Designing a minibinder against a glutaredoxin-like protein

The target, a glutaredoxin-like protein from Euteleostomi: PTLFSKDPCPLCDEAKEQLEPLRHRFVLQQVDISLPQNAVWRQRYALDIPVFHLNGRFVMKHRVDLQLLDSLLRDEQGTGGQEDN

The starting binder, 88 residues long: SAKDKIIDLLRRVVQLLFRAEEMDEKSPAAKKTRKAIWKIFQRAMRIIRKNFGNEAEKYYKEFKKALKKKDYDAAIDVLYNIASIILA

Modelled complex:
Amino acid sequence: PTLFSKDPCPLCDEAKEQLEPLRHRFVLQQVDISLPQNAVWRQRYALDIPVFHLNGRFVMKHRVDLQLLDSLLRDEQGTGGQEDN
Amino acid sequence: SAKDKIIDLLRRVVQLLFRAEEMDEKSPAAKKTRKAIWKIFQRAMRIIRKNFGNEAEKYYKEFKKALKKKDYDAAIDVLYNIASIILA
């Protein structure tokens, strides 16, 4: 997953804390939207960070939905097509 | 809703800040853009005060200061902090 963030960003700090139960299941890539090379992301997400992408696709913003993230990580690991119910 | 209206106004300010950042800061176009930024920001703050009290008031001065310095990154950061209060 990719986290679009900046410093300082209290909601981004909270989101990182909320991710902690699942942090062992992925490598978190962080994009600092304040850097000049990330200006396209800053223009798109300046008021929406923290923003989460998985496999290049938007998943959630502002708050972490652990249930959604857990489900998506299971799908990425090839178990999503065999989920019960 | 008041929250949706505030966020829309703040998004417009962000877009204008990016526009101003791309201009020659001494140009008439940049000056006009900064005036529009200030007017829209004041409109957003009036709605915030009416609906959410004075919690964001410290950011009013911070935004004004950043805009006077033409520090558009700082101005955007202030808008994010205001949005965080509104979305909390």

The site centers on the target's helical residues Arg42, Gln43, Leu47 and Asp48, along with loop residues such as Lys6 and Ile49. The binder meets it with helices 1 and 4. All structures and binding effects here are computed, not measured. Every substitution is in the binder, and each variant is built from and compared with the running best, initially the starting design.

What does Val14→Trp + Phe18→Val do in helix 1? Prediction: binding is weaker. Val14 packs against target Leu47, and Phe18 against target Arg42 and Gln43. With one enlarged and the other shrunk, no reliable pose emerges, and either could be responsible.

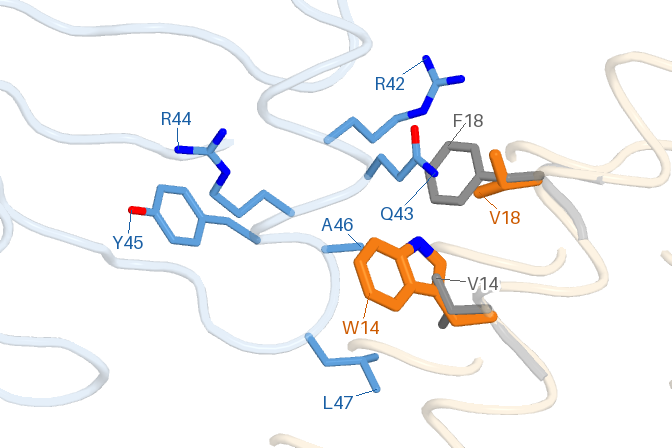
Val14→Trp + Phe18→Val overlaid on the earlier pose near target Arg42, Gln43 and Leu47, with old side chains gray, new ones orange and target residues blue. These views use one predicted model apiece and draw its polar contacts as dashes; the discussion ignores those that don't recur across predictions.

How does Asp77→Pro fare in helix 4? Prediction: it diminishes binding. Asp77 forms a salt bridge with target Lys6. Proline removes the charge and tends to disrupt helices, which may explain the uncertain pose.

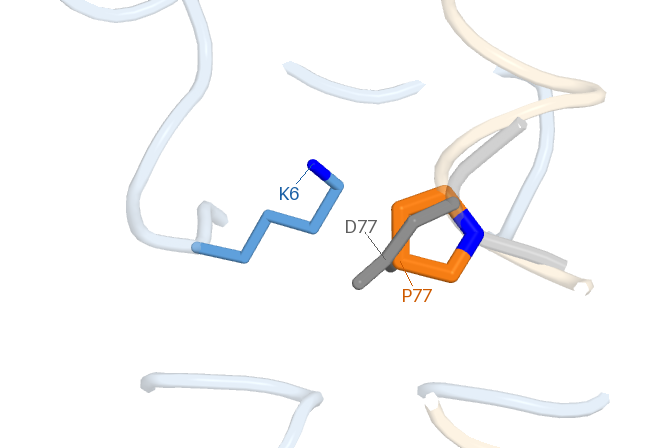
Asp77→Pro overlaid on the earlier pose beside target Lys6.

What about Leu79→Asp, also in helix 4? Prediction: the variant binds more weakly, with no dependable pose. Leu79 only grazes target Leu47, but a charge may be poorly suited to this hydrophobic neighborhood.

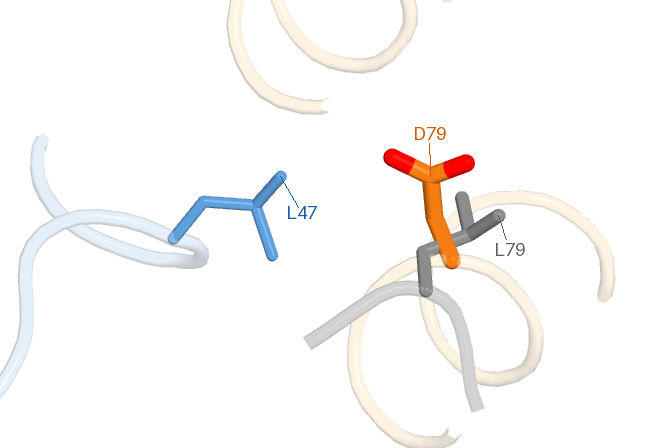
Leu79→Asp near target Leu47.

What follows from Ile7→Asp + Asp77→Asn + Ser84→Arg? Prediction: binding is much stronger, and this becomes the running best. Position 7, in helix 1, has no steady target contact before or after. In helix 4, Asn77 gives up the salt bridge to target Lys6, while the longer Arg84 packs on target Leu11, which serine hardly reached. Binder Ala88 gains target His62, and binder Tyr80 loses target Cys9. No single substitution can take the credit.

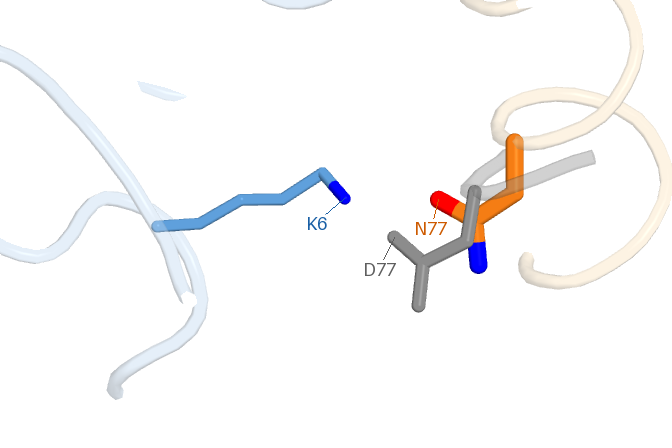
Asp77→Asn beside target Lys6.

What happens with Arg11→Ala in helix 1? Prediction: it binds far worse, and its placement is uncertain. Arg11 forms a salt bridge with target Asp48. Alanine cannot, suggesting that this pairing outweighs any repulsion from nearby target Lys61.

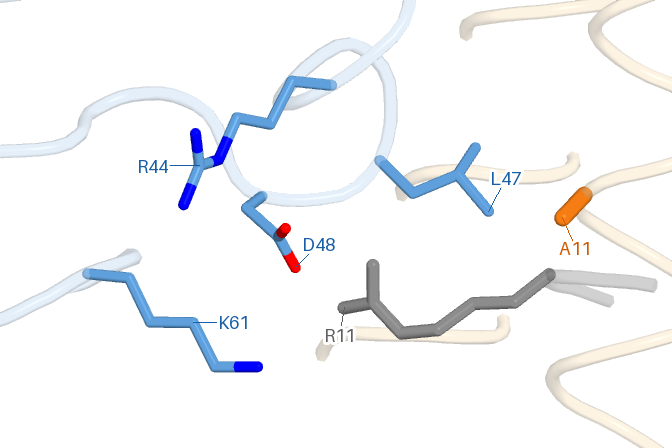
Arg11→Ala near target Leu47, Asp48 and Lys61.

How does Phe18→Glu + Ala88→Gln compare? Prediction: binding is much weaker, without a credible pose. Phe18 rests on target Arg42 and Gln43, and the terminal Ala88 on target His62. Glutamate could in principle pair with arginine, but it lacks the ring's broad surface. The two effects cannot be separated.

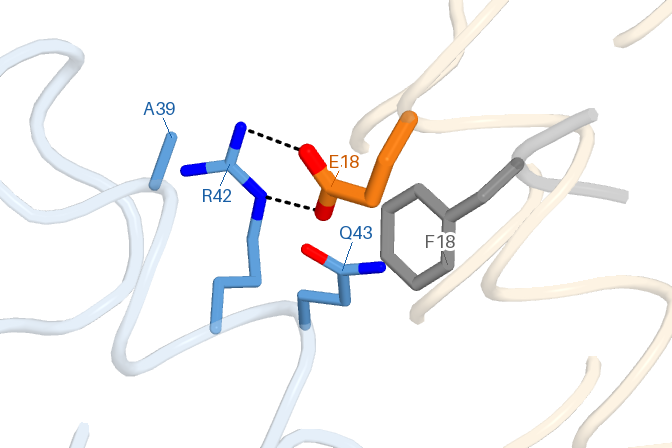
Phe18→Glu near target Arg42 and Gln43.

And Phe18→Leu + Tyr80→Phe? Prediction: the pair sharply diminishes binding and leaves the pose unresolved. Tyr80, in helix 4, packs on target Leu47 and Ile49 and hydrogen-bonds to the Ile49 backbone. Phenylalanine lacks the hydroxyl for that bond, while leucine removes the ring at 18. Either loss may matter.

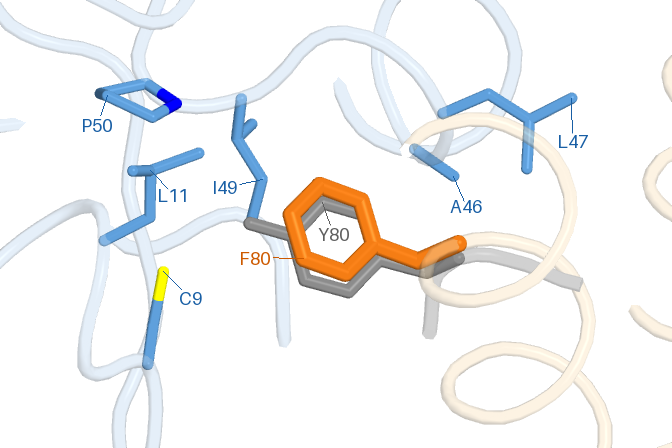
Tyr80→Phe near target Leu47 and Ile49.

What comes of Leu10→Val + Ile76→Met + Leu87→Phe? Prediction: the variant is far inferior by the score, with no reliable pose. The original residues only brush the target: Leu10 at Leu47, Ile76 at Arg42 and Ala46, and Leu87 at His62. Such light contacts do not explain the drop.

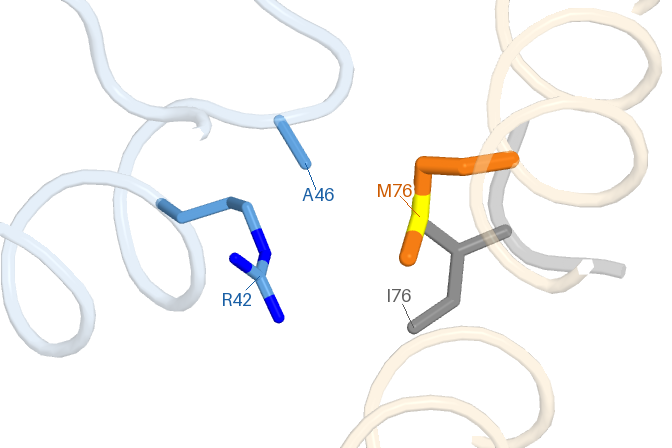
Ile76→Met near target Arg42 and Ala46.

What does Tyr80→Val do? Prediction: it binds much more weakly. Valine still packs on target Leu47 and Ile49 but cannot make the hydrogen bond, and the pose shifts. Binder Leu10 and Arg11 gain packing on target Leu47, while binder Phe18 loses target Gln43 and binder Ala88 loses target His62. Hydrophobic contact alone seems insufficient at 80.

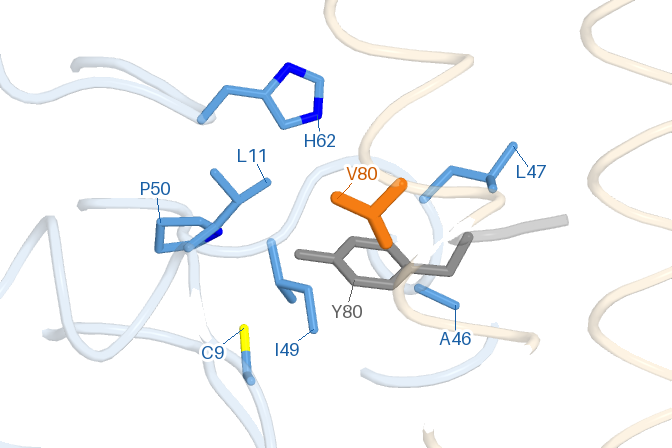
Tyr80→Val near target Leu47, Ile49 and His62.

What about Gln15→Ser + Tyr80→Val? Prediction: binding is far weaker. The shorter serine in helix 1 loses a faint contact with target Gln43. Otherwise the shift and contact changes match Tyr80→Val alone, so valine is probably the main cause.

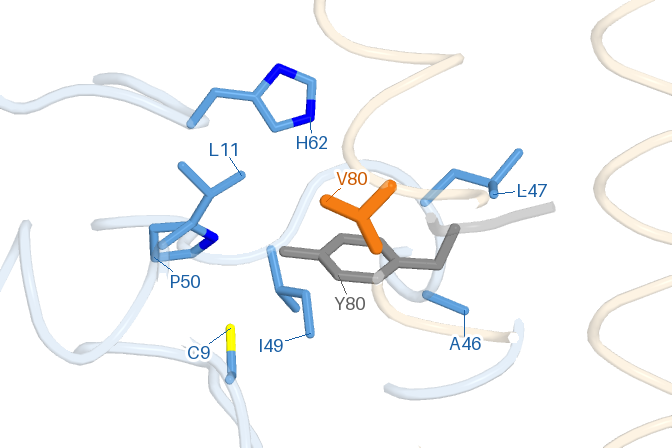
Tyr80→Val, in the paired variant, near target Leu47 and Ile49.

How does Leu10→Tyr + Val14→Ile + Tyr80→Arg fare? Prediction: it binds much worse, and no convincing pose is found. All three positions border target Leu47. Two larger side chains and a new charge may overcrowd that hydrophobic spot, though none is tested alone.

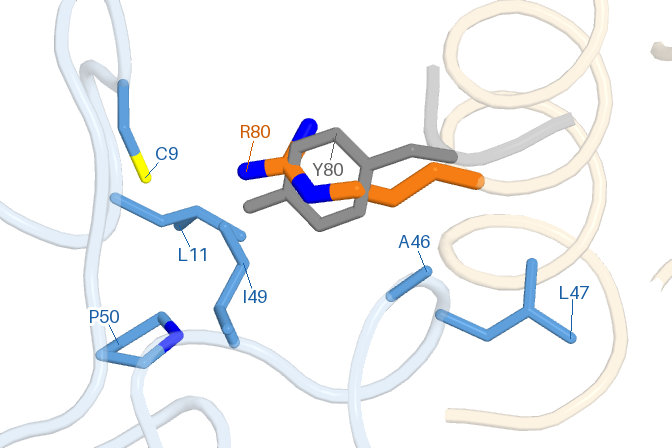
Tyr80→Arg near target Leu47 and Ile49.

What does Tyr80→Gln do? Prediction: it boosts binding and becomes the running best. Glutamine keeps the packing on target Leu47 and Ile49 and hydrogen-bonds to the backbone of target Ala46 instead of Ile49. Binder Leu10 and Arg11 now pack on target Leu47, and binder Gln15 hydrogen-bonds to target Gln43. Valine brought similar packing gains, so the difference may lie in glutamine's reach to the target backbone.

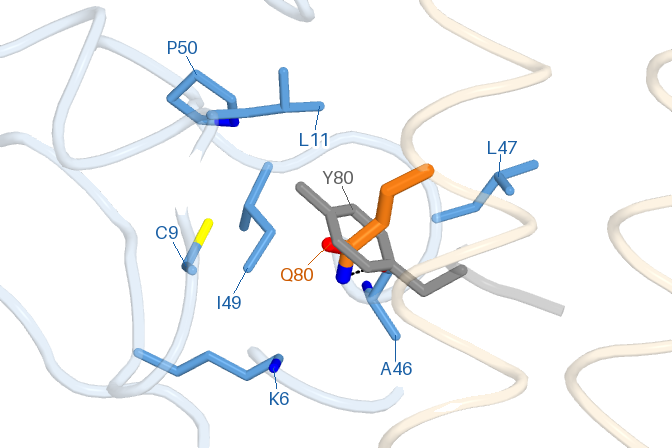
Tyr80→Gln near target Ala46, Leu47 and Ile49.

What about Asn81→Ile in helix 4? Prediction: the variant binds more tightly and is carried forward. Asparagine scarcely meets target Leu11, whereas isoleucine packs against it, plausibly a better match for that nonpolar surface. Binder Arg84 also gains a hydrogen bond to the backbone of target His62.

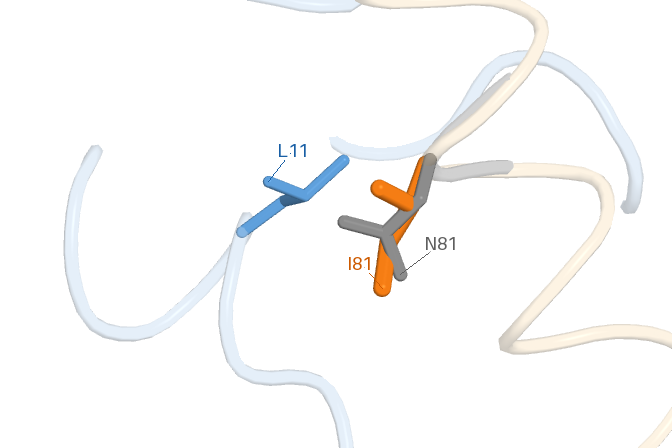
Asn81→Ile beside target Leu11.

What happens with Ala88→Tyr at the binder's tail? Prediction: binding is much weaker. Tyrosine keeps the contact with target His62, packs on and hydrogen-bonds to target Lys61, and bonds through its backbone to target Arg63. However, binder Leu10 leaves target Leu47 and binder Ile81 leaves target Leu11. The gains at the edge appear to cost more valuable hydrophobic packing.

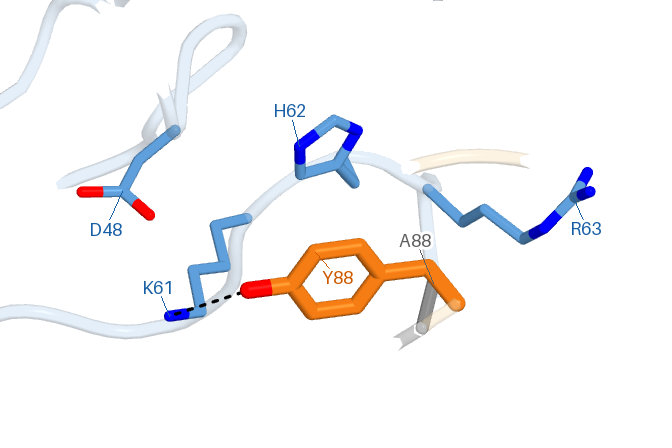
Ala88→Tyr near target Lys61, His62 and Arg63.

How does Ile76→Trp fare in helix 4? Prediction: it diminishes binding. Where isoleucine made only glancing contact, tryptophan packs on target Lys6, Ile33, Ser34, Arg42 and Ala46 and hydrogen-bonds to the Ala46 backbone. Its bulk may displace helix 1: binder Val14 moves from target Leu47 to Ala46, Phe18 loses target Gln43, and Glu21 loses its salt bridge to target Arg42.

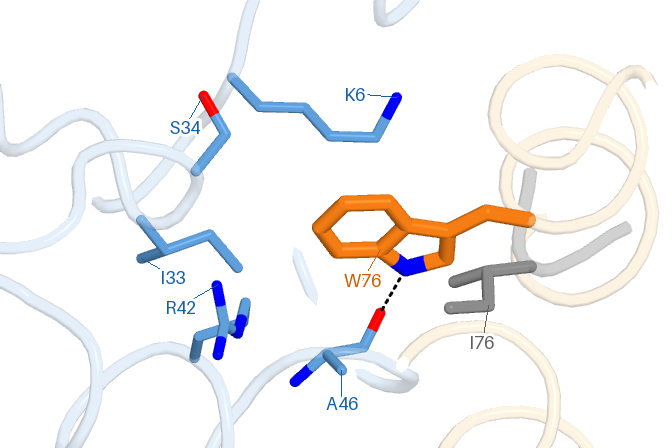
Ile76→Trp among target Lys6, Ile33, Ser34, Arg42 and Ala46.

What does Ile81→Leu do? Prediction: binding is about the same, and the running best keeps isoleucine. Both pack on target Leu11, suggesting that hydrophobic character matters more here than branching.

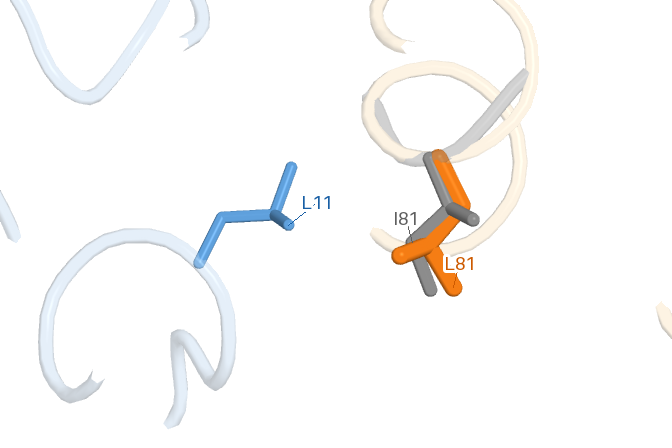
Ile81→Leu beside target Leu11.

What follows from Glu21→Leu + Ile85→Glu? Prediction: binding is stronger, giving a new running best. Leu21, in helix 1, drops the salt bridge to target Arg42 and has no steady contact. Position 85, in helix 4, goes from no lasting contact to a salt bridge with target Arg63. Binder Arg11 and Gln15 gain hydrogen bonds to the backbones of target Arg44 and Arg42, respectively, and Gln15 loses its bond to target Gln43. Binder Val14 and Phe18 again leave target Leu47 and Gln43, so those losses alone probably do not explain the Ile76→Trp result. The new salt bridge may help, but neither substitution is isolated.

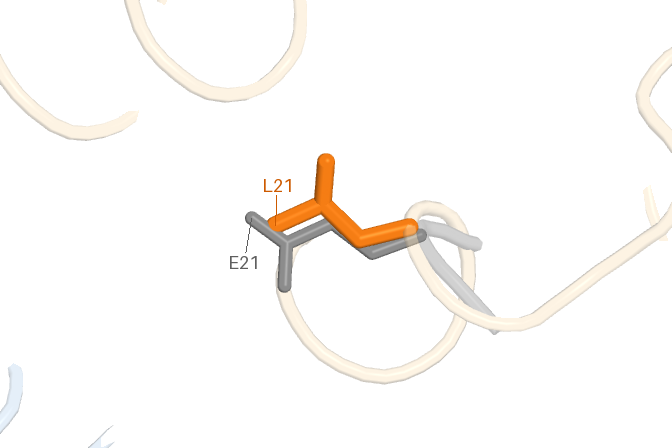
Glu21→Leu with the old binder overlaid on the new pose and no target residue close enough to draw.

What about Phe18→Trp? Prediction: it binds far more weakly. Phe18 now packs on target Lys6, Ser34, Arg42 and Ala46, and tryptophan loses Ala46. Binder Asn77 gains a hydrogen bond to target Lys6, but binder Gln15 loses its hold on target Arg42 and Gln43. The larger ring probably fits less well and disturbs its neighbor.

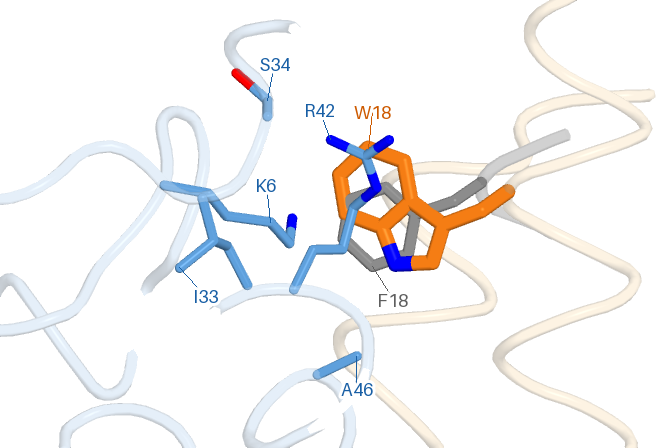
Phe18→Trp among target Lys6, Ser34, Arg42 and Ala46.

The overall best design carries Ile7→Asp + Glu21→Leu + Asp77→Asn + Tyr80→Gln + Asn81→Ile + Ser84→Arg + Ile85→Glu. It is predicted to bind far better than the start, with a confidently modelled interface.

Its sequence: SAKDKIDDLLRRVVQLLFRALEMDEKSPAAKKTRKAIWKIFQRAMRIIRKNFGNEAEKYYKEFKKALKKKDYDAAINVLQIIAREILA

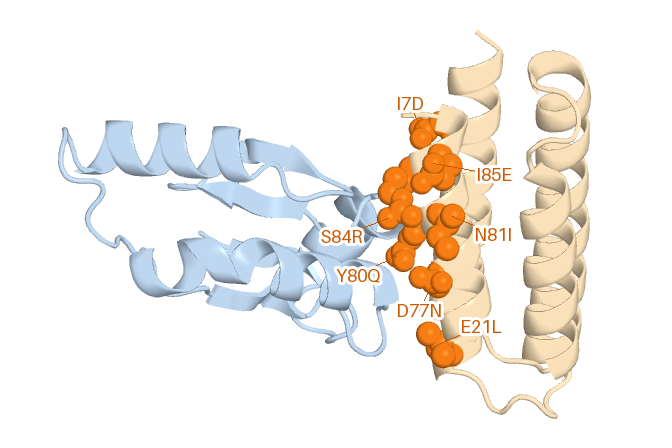
The final complex, target pale blue and binder pale orange, with side chains that differ from the start as orange spheres.

The predictions favor a binder that surrounds target Leu47, here with Leu10, Arg11, Gln80 and Ala83, and covers target Leu11 with isoleucine or leucine at 81. Position 80 does best with glutamine, which both packs and hydrogen-bonds to the target backbone. In helix 1, Phe18 suits the surface around target Arg42 and Ala46, supported by Val14 and Gln15. Complementary charges complete the modelled interface: binder Arg11 with target Asp48, binder Asp73 with target Lys6, binder Arg84 with target Glu14, and binder Glu85 with target Arg63. Of these, only Arg11 is tested alone.

The predictions disfavor alanine at 11, valine at 80, proline at 77 and aspartate at 79. They also disfavor tryptophan at 18 or 76 and tyrosine at 88, where extra bulk comes with lost contacts elsewhere.